The target is a helix-turn-helix transcriptional regulator from bacteria, a member of a family best known for binding DNA. The binder is an antibody Fv, with a heavy chain (HC) and a light chain (LC), each numbered sequentially from its first residue.

Target sequence: MQQGHAELQARVVLAQNMRLLRAERSLSQEALADLAGLHRTYIGAIERGERNLSIDNVERIAIALGVHITRLFQETQTPEQKP

Starting design, HC then LC: VH: QVQLVQSGAEVKKPGASVKVSCKVSGYSISSLRMHWVRQAPGKGLEWMGGFIESNRKPIYAQKFQGRVTMTEDTSTDTAYMELSSLRSEDTAVYYCATIVILAEKTNYLDPWGQGTLVTVSS VL: QSVVTQPPSVSAAPGQKVTISCSGSSSNIKKTSVSWYQQLPGTAPKLLIYDDKKRPSGIPDRFSGSKSGTSATLGITGLQTGDEADYYCGTVDFKKLERVFGGGTKLTVL

Predicted complex (target, then binder):
């Protein structure tokens, strides 16, 4: 089992949750960046899974989204589709 | 292609409850974020609550907290809004309206149900 | 007592232009996308503008949306008698996760 070495799942989960939470709040990447005190391109890179980021910046993003930091790492259930 | 068809008009007495249904076709209801909006005669749109987060827990407008319950039945693809302790001020048309969650950038209400008139009179 | 305000009514002659304002705050309109809804008499609201300025298919380009700071504007040019309706702006309070509608604006075409 190659956990955490070949593929960093935390980045994928974070990116997915950030996109979802931002959409739920009708926030653009630019608006989220402004709220978090970060640059828009930094937010974009995180959401594409391309950025290693500090725990402090994770916390800034959580505060900007108004969620507990743990929500950023919860797995999202797949929506049920009608056949 | 999503269609929302609501239950028929209701007449209730003060203190009663009403449960309005909203039948979904074209998608599984679990792929939607259903919202409820009411409109008293001659008044504006008033958001009552809806399913916003992926945790399947509705968020209710503060004004209705404690009186409103929003549920869904995935086996029949039907959403329900129940409003208790009815008062004459609750006379309104009640709409269901939805956001399709598979389109991550949509955060607007489309489509809307046809509306359900609930009249509260003694 | 909507936290997002609209003028209660506006009017203009056929063929003219009208604008409808929608005033909010930094917790909604400034940071979140704005939608506009048209409600013809006796009907459910219909989506007119989304994401501040985008039109869904079937909405003519004489309807336009814009946003500046905490204020959004719906513009309607070439007014027609069929445009007489109530118009609502909608947005999200991103901290409370509550949808917010403006109080509505009745458009009369004289």
């Amino acid at each position: 089992m190659q956990q955490g070495h070949a593929e960093l799942q935390a980045r994928v989960v974070l990116a997915q949750n950030m996109r979802l939470l931002r959409a739920e709040r009708s926030l653009s990447q630019e608006a989220l960046a402004d709220l978090a005190g970060l640059h828009r391109t930094y937010i974009g890179a995180i959401e594409r899974g391309e950025r290693n980021l500090s725990i402090d910046n994770v916390e800034r993003i959580a505060i900007a989204l108004g969620v507990h930091i743990t929500r950023l790492f919860q797995e999202t259930q797949t929506p049920e589709q009608k056949p | 292609q999503v269609q929302l068809v609501q239950s028929g008009a209701e007449v209730k007495k003060p203190g009663a409850s009403v449960k309005v249904s909203c039948k979904v076709s074209g998608y599984s209801i679990s792929s939607l974020r259903m919202h409820w909006v009411r409109q008293a005669p001659g008044k504006g749109l008033e958001w009552m609550g809806g399913f916003i987060e992926s945790n399947r827990k509705p968020i209710y407008a503060q004004k209705f907290q404690g009186r409103v319950t929003m549920t869904e039945d995935t086996s029949t693809d039907t959403a329900y809004m129940e409003l208790s302790s009815l008062r004459s001020e609750d006379t309104a048309v009640y709409y269901c309206a939805t956001i399709v969650i598979l389109a991550e950038k949509t955060n607007y209400l489309d489509p809307w149900g046809q509306g359900t008139l609930v009249t509260v009179s003694s | 007592q909507s936290v997002v305000t609209q003028p209660p009514s506006v009017s203009a002659a056929p063929g003219q232009k009208v604008t409808i304002s929608c005033s909010g705050s930094s917790s909604n309109i400034k940071k979140t996308s704005v939608s506009w809804y048209q409600q013809l008499p006796g009907t459910a609201p219909k989506l007119l503008i989304y994401d501040d300025k985008k039109r869904p298919s079937g909405i003519p380009d004489r309807f336009s949306g814009s946003k500046s700071g905490t204020s959004a504007t719906l513009g309607i040019t070439g007014l027609q008698t069929g445009d007489e309706a109530d118009y609502y702006c909608g947005t999200v309070d991103f901290k409370k996760l509550e949808r917010v509608f403006g109080g509505g604006t009745k458009l009369t075409v004289l």

The site is a compact, mixed surface on the target. One helix offers Arg19, Leu20, Arg22, Ala23, Glu24 and Arg25; a loop follows with Ser26, Leu27 and Ser28; the next helix adds Ala31, Asp34 and Leu35. Nearby lie Ile63, Ala64, Leu65 and Gly66, with Gln77 further along. Positive and negative charges therefore sit close to small greasy patches. No experiment stands behind what follows: a model predicts every structure and every effect on binding. For the starting design, the model cannot settle on how the antibody sits against the target, so its contacts cannot be read reliably. Each variant below is built on the best design so far and compared with it.

The first variant carries HC S54L, in CDR-H2. Its predicted binding is weaker, so the starting design remains the best design so far. Leucine trades a small polar side chain for a larger greasy one, but neither version has a dependable predicted placement, so contacts cannot explain the drop.

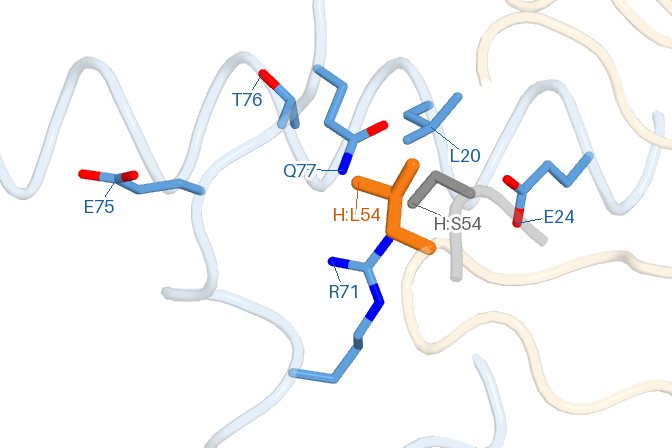
Close-up of HC S54L, with the old side chain in gray, the new one in orange, and target residues Leu20, Glu24, Arg71, Glu75, Thr76 and Gln77 in blue. The close-ups each come from a single predicted structure, whose polar contacts are dashed; the discussion ignores those that don't recur across predictions.

Next come HC S54T/LC F94L, one replacement in CDR-H2 and one in CDR-L3. Together they are computed to be unfavorable, and the starting design is kept. Threonine stays polar and adds little bulk; leucine stays greasy but gives up the aromatic ring. The placement is still unsettled, and the pair cannot show which replacement does the harm.

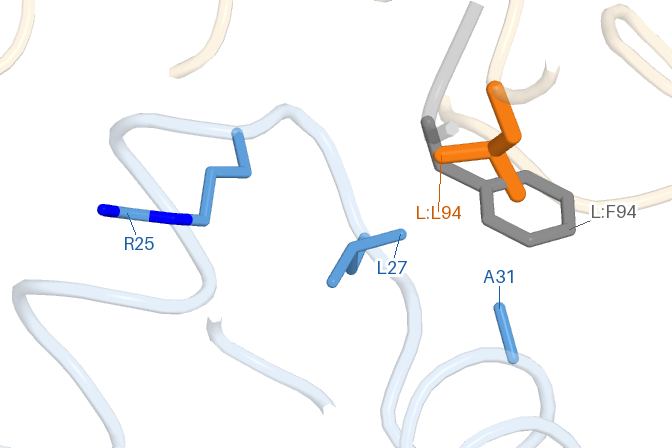
Close-up of LC F94L, with the old binder laid onto the new pose and target residues Arg25, Leu27 and Ala31 drawn.

HC S30L/LC S33T changes CDR-H1 and CDR-L1. Predicted binding is about the same, and the starting design stays in place. The heavy-chain replacement is a large shift from polar to greasy, while the light-chain one merely adds a methyl group to a hydroxyl side chain. With no trustworthy contacts for either version, the model gives no structural reason for the tie.

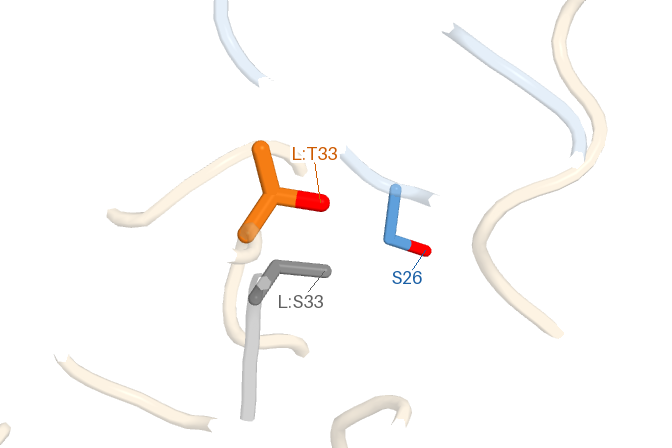
Close-up of LC S33T, with target residue Ser26 drawn.

The next variant has a single replacement in CDR-L1, LC K31Y. Its predicted binding is stronger, and it becomes the best design so far. Lys31 had no reliable placement, whereas Tyr31 settles against the target's Ala31, Asp34 and Leu35 and hydrogen-bonds to Asp34. A plausible reason is that tyrosine suits this mixed patch: its ring can cover the greasy residues while its hydroxyl meets a polar one.

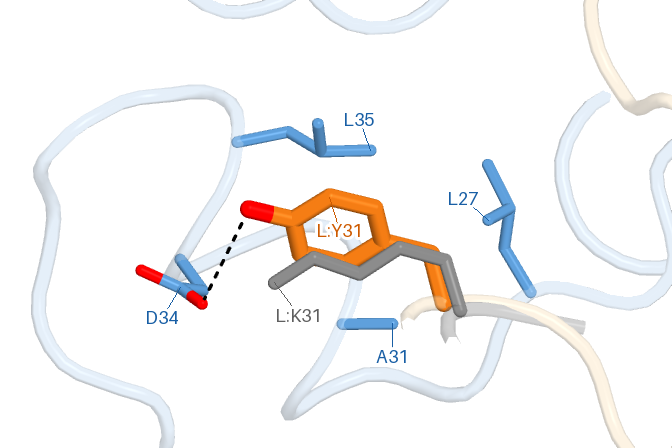
Close-up of LC K31Y, with target residues Leu27, Ala31, Asp34 and Leu35 drawn.

HC I101L, in CDR-H3, swaps one greasy side chain for another of the same size. Predicted binding hardly moves, so the design with LC Tyr31 is retained. Neither Ile101 nor Leu101 holds a lasting contact with the target here, and the modelled antibody shifts its position somewhat. A near-neutral result is unsurprising for so mild a change at a residue not yet engaged.

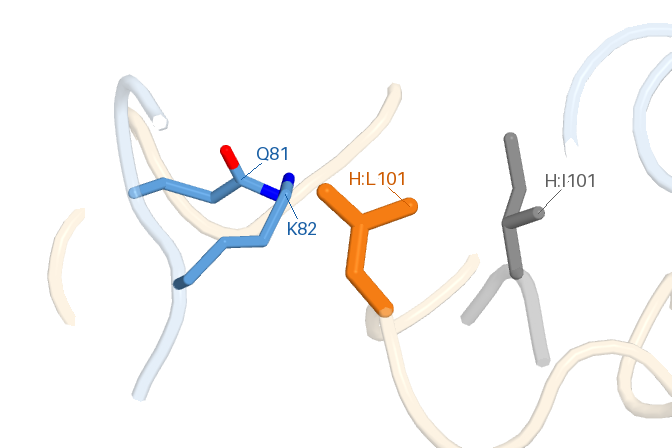
Close-up of HC I101L, with the old binder laid onto the new pose and target residues Gln81 and Lys82 drawn.

LC T32D places an acid in CDR-L1, right beside Tyr31. Predicted binding is much weaker, and the replacement is not kept. Thr32 had rested against the target's Ser26; with Asp32, the model no longer finds a dependable placement. The likely problem is the new negative charge, which takes the place of a small neutral side chain at a close contact.

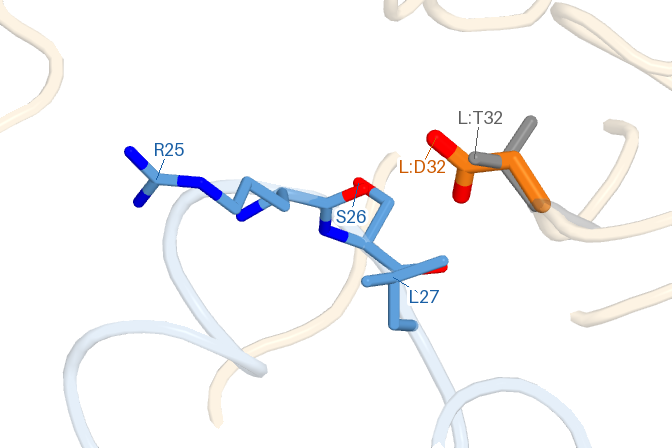
Close-up of LC T32D, with the variant laid onto the earlier design's pose and target residues Arg25, Ser26 and Leu27 drawn.

HC T106G removes a side chain from CDR-H3. The replacement is computed to be favorable, and Gly106 is carried forward. Position 106 itself explains little, since it only grazes the target's Ser26 before and after. The antibody shifts, however, and contacts appear elsewhere: HC Glu53 lies against Leu20, HC Ser54 hydrogen-bonds to Glu24, and the LC Lys95 side chain reaches the backbone of Ile63. Perhaps the smaller residue lets the loop adopt a better shape, though the contacts cannot prove it.

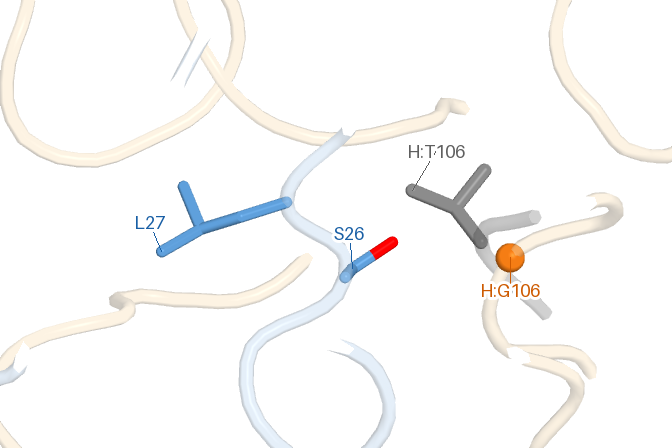
Close-up of HC T106G, with target residues Ser26 and Leu27 drawn.

HC I101G returns to CDR-H3 and strips away a greasy side chain. Predicted binding is weaker, so Ile101 stays. In the current best design Ile101 does have a partner, the target's Ala23, and Gly101 has none. There are compensations: HC Ala103 moves against Ala23, HC Glu104 forms a salt bridge with Arg19, and HC Asn107 hydrogen-bonds to Ser26. But LC Ser33 loses two hydrogen bonds to Ser26, and LC Arg99 loses one to the backbone of Glu24. The missing greasy contact probably contributes to the net loss.

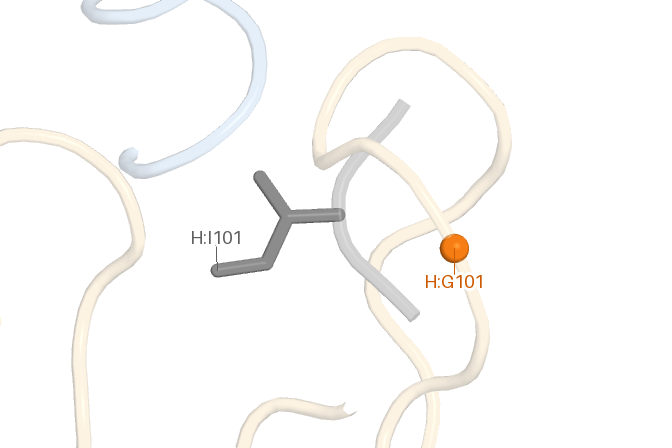
Close-up of HC I101G, with the old binder laid onto the new pose and no target residue near enough to be drawn.

LC S33R puts a long, positively charged side chain into CDR-L1. Predicted binding is stronger, and Arg33 joins the best design so far. Ser33 had bonded only to Ser26, through both backbone and side chain. Arg33 keeps the backbone-to-backbone bond, and its side chain adds a hydrogen bond to the backbone of Leu27 and contact with Ser28. It also comes near the target's Arg22, a like charge that should be a cost. The longer reach along the loop plausibly outweighs it. Meanwhile HC Glu53 and HC Ser54 give up their favorable contacts with Leu20 and Glu24, while HC Val100 gains Pro83 and HC Ala103 gains Arg19.

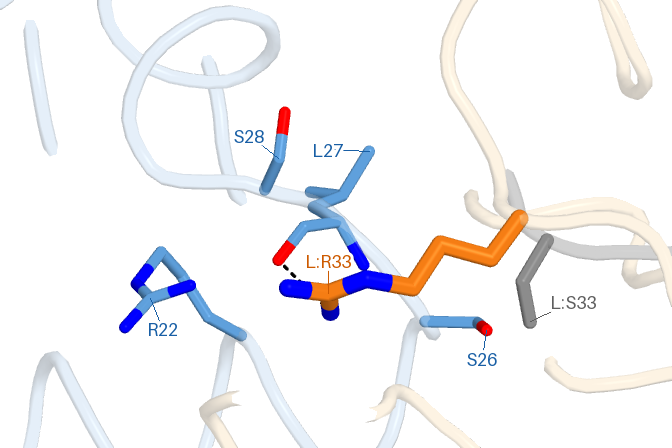
Close-up of LC S33R, with target residues Arg22, Ser26, Leu27 and Ser28 drawn.

HC R33Y/LC V92Y brings two tyrosines, one in CDR-H1 and one in CDR-L3. Predicted binding is much weaker, and neither is kept. Arg33 of the heavy chain had lain against the target's Gln81, and Val92 of the light chain against Ser26; afterwards neither position has a reliable placement. One replacement removes a charge and the other adds bulk, but since they arrive together, the blame cannot be divided.

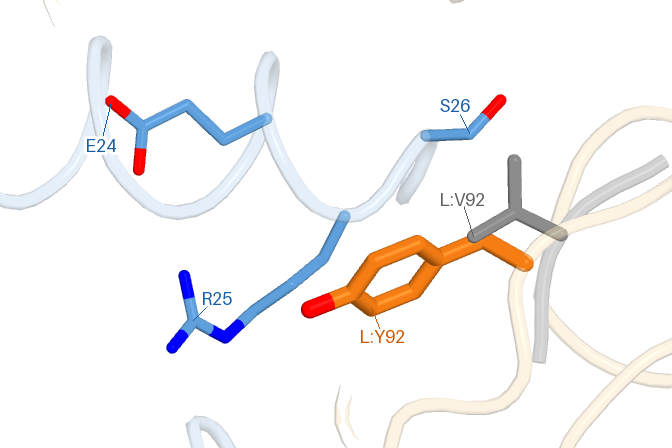
Close-up of LC V92Y, with target residues Glu24, Arg25 and Ser26 drawn.

HC E53T neutralizes an acid in CDR-H2. It is computed to be unfavorable, so Glu53 remains. This is puzzling locally: Glu53 sits near the target's Glu24, a like charge, whereas Thr53 hydrogen-bonds to Glu24 and, through its backbone, to Thr78. HC Val100 does lose its contact with Pro83, but HC Glu104 also escapes its like-charged neighbor Glu80. The contacts alone do not account for the weaker prediction.

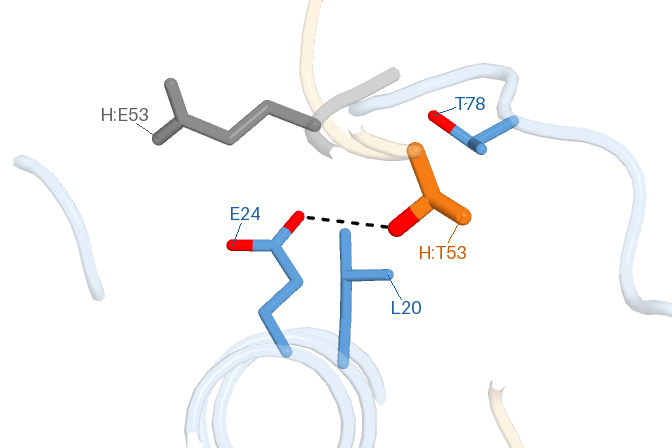
Close-up of HC E53T, with the old binder laid onto the new pose and target residues Leu20, Glu24 and Thr78 drawn.

HC A103G/LC V92F trims CDR-H3 and enlarges CDR-L3. The pair's predicted binding is weaker, and the best design so far is unchanged. Ala103 had touched Arg19 and bonded through its backbone to Arg22; Gly103 keeps neither. Phe92, by contrast, holds on to Ser26 and adds Arg25. The antibody shifts, and HC Glu53 and HC Glu104 gain salt bridges with Arg25 and Arg22, yet HC Ile52, HC Val100 and HC Ile101 lose their contacts with Glu24, Pro83 and Ala23. Those lost contacts may matter, but the two replacements cannot be separated.

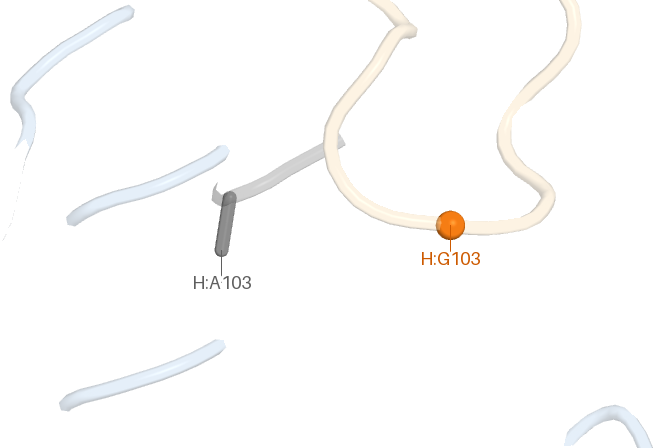
Close-up of HC A103G, with the old binder laid onto the new pose and no target residue near enough to be drawn.

LC Y31E revisits CDR-L1, exchanging the aromatic residue for an acid. Predicted binding is much weaker, and Tyr31 stays. Tyr31 had covered Ala31, Asp34 and Leu35; Glu31 has no dependable placement at all. The inference is straightforward: glutamate lacks the ring that covers the greasy residues and brings a negative charge towards the target's own Asp34.

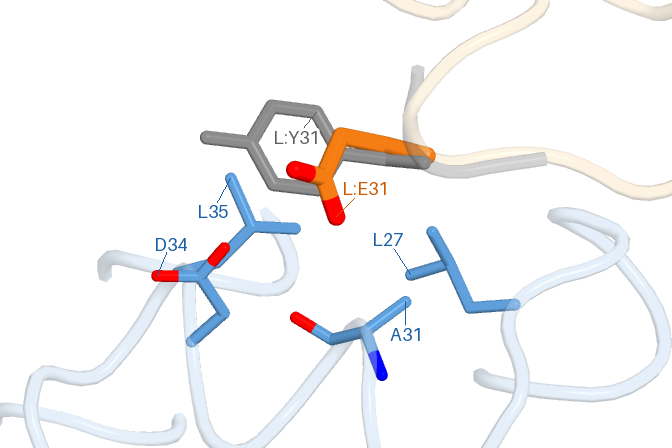
Close-up of LC Y31E, with the variant laid onto the earlier design's pose and target residues Leu27, Ala31, Asp34 and Leu35 drawn.

HC L32I/LC F94P pairs a subtle change in CDR-H1 with a drastic one in CDR-L3. Together they are computed to be unfavorable, and both are dropped. Leu32 had only grazed Gln81, and Ile32 has no lasting contact. Phe94 had lain against Arg25, Leu27 and Leu35, while Pro94 retains only Arg25. LC Tyr31 gains a hydrogen bond to Asp34, which is not enough to rescue the prediction. The lost aromatic contacts are the more visible change, though the pairing leaves the cause open.

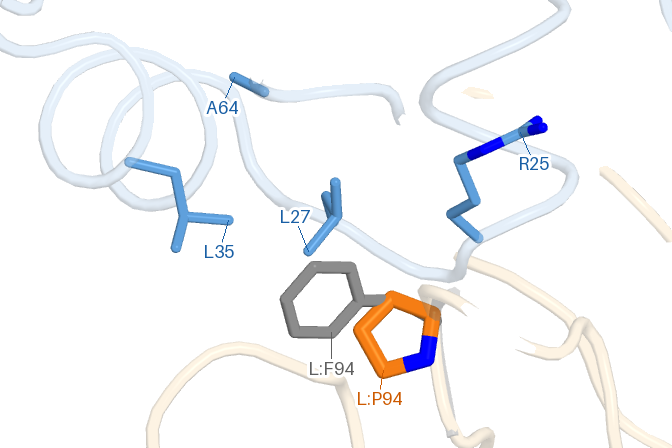
Close-up of LC F94P, with target residues Arg25, Leu27, Leu35 and Ala64 drawn.

LC F94Q tests the same CDR-L3 position alone, with a polar side chain. Predicted binding is weaker, and Phe94 is kept. Gln94 still touches Leu27 and hydrogen-bonds to the backbone of Ala64, but it gives up Arg25 and Leu35. LC Arg33 gains contact with Ser26 as LC Thr32 loses it, and HC Val100 loses Pro83. A single new hydrogen bond seems a poor trade for the broad, greasy face of phenylalanine.

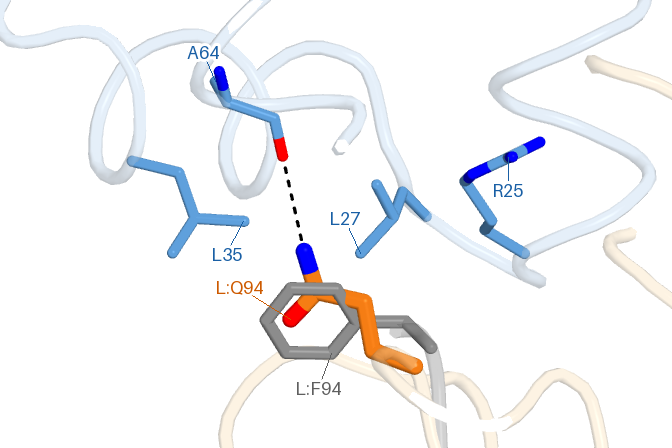
Close-up of LC F94Q, with target residues Arg25, Leu27, Leu35 and Ala64 drawn.

HC E104W/LC R33N changes a charged residue in each chain, one in CDR-H3 and the other in CDR-L1. Predicted binding is much weaker, and the best design so far stands. Glu104 had formed a salt bridge with Arg19 while sitting near the like-charged Glu80; Trp104 merely leans on Arg19. Asn33 keeps backbone bonds to Ser26 but loses Arg33's reach to Leu27 and Ser28. The antibody also shifts, and HC Val100, HC Ile101 and HC Ala103 lose their contacts. Losing the salt bridge and the long arginine could each hurt, but the pair does not say which matters more.

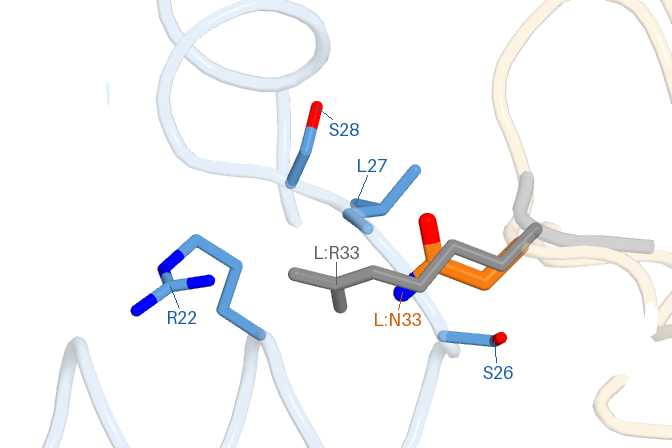
Close-up of LC R33N, with target residues Arg22, Ser26, Leu27 and Ser28 drawn.

HC N107S/LC T32A shortens one side chain in CDR-H3 and one in CDR-L1. Predicted binding is stronger, and both replacements are carried forward. On paper some contacts are lost: Asn107's side chain had hydrogen-bonded to the backbone of Ala23 and Glu24, and Ser107's does not. Ser107 does keep the backbone bond to Ser26 and now rests against that residue. Ala32 only brushes Arg25, Ser26 and Leu27, where Thr32 had sat firmly on Ser26, and LC Arg33 gains contact with Ser26. Smaller side chains may allow a closer fit around this serine, but the contacts do not settle it, nor which replacement helps.

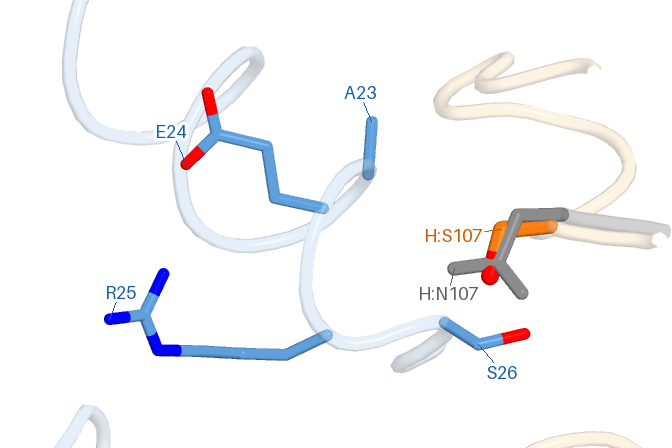
Close-up of HC N107S, with target residues Ala23, Glu24, Arg25 and Ser26 drawn.

That variant is the best of the whole series. It combines HC T106G/N107S with LC K31Y/T32A/S33R, and its predicted binding is far stronger than that of the starting design. The model now places it with confidence.

Best design, HC then LC: VH: QVQLVQSGAEVKKPGASVKVSCKVSGYSISSLRMHWVRQAPGKGLEWMGGFIESNRKPIYAQKFQGRVTMTEDTSTDTAYMELSSLRSEDTAVYYCATIVILAEKGSYLDPWGQGTLVTVSS VL: QSVVTQPPSVSAAPGQKVTISCSGSSSNIKYARVSWYQQLPGTAPKLLIYDDKKRPSGIPDRFSGSKSGTSATLGITGLQTGDEADYYCGTVDFKKLERVFGGGTKLTVL

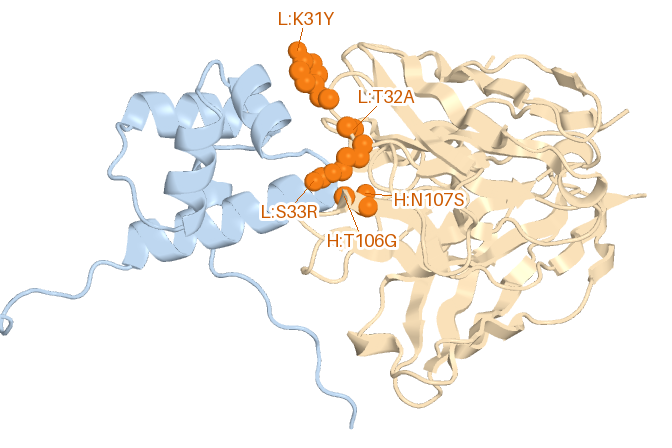
The whole complex, with the target in pale blue, the binder in pale orange, and the side chains that differ from the start as orange spheres.

What does this target want from a binder, as far as the predictions go? They favor a light chain that grips the loop at Ser26 to Ser28 and the helix after it. Position 31 calls for an aromatic side chain with a polar tip: tyrosine covers Ala31, Asp34 and Leu35, lysine is predicted to be weaker, and glutamate much weaker. Position 94 favors phenylalanine against Arg25, Leu27 and Leu35; glutamine alone is weaker, and leucine and proline each appear in weaker pairs. Position 33 rewards arginine's length over serine, despite nearby Arg22. Position 32 should stay small and uncharged: aspartate is strongly unfavorable, while alanine is accepted, though tested only alongside HC Ser107. Val92, against Arg25 and Ser26, is best left alone for now, as both larger aromatics appear only in weaker pairs.

In the heavy chain, the predictions favor a greasy residue at 101, facing Ala23 and Glu24, since glycine weakens binding. Leucine was neutral there, but only before that contact had formed. Glycine suits 106, and serine at 107 fits beside Ser26, with the credit shared with LC Ala32. Ala103, against Arg19 and Arg22, and Glu104 are worth keeping, though the evidence comes from paired replacements. Glu53 is also preferred over threonine, for reasons the contacts do not reveal, and serine at 54 over leucine.

Above all, avoid adding negative charge in CDR-L1 near Ser26 and Asp34, trading the aromatic at LC 94 for a polar side chain, and stripping the greasy side chain from HC 101.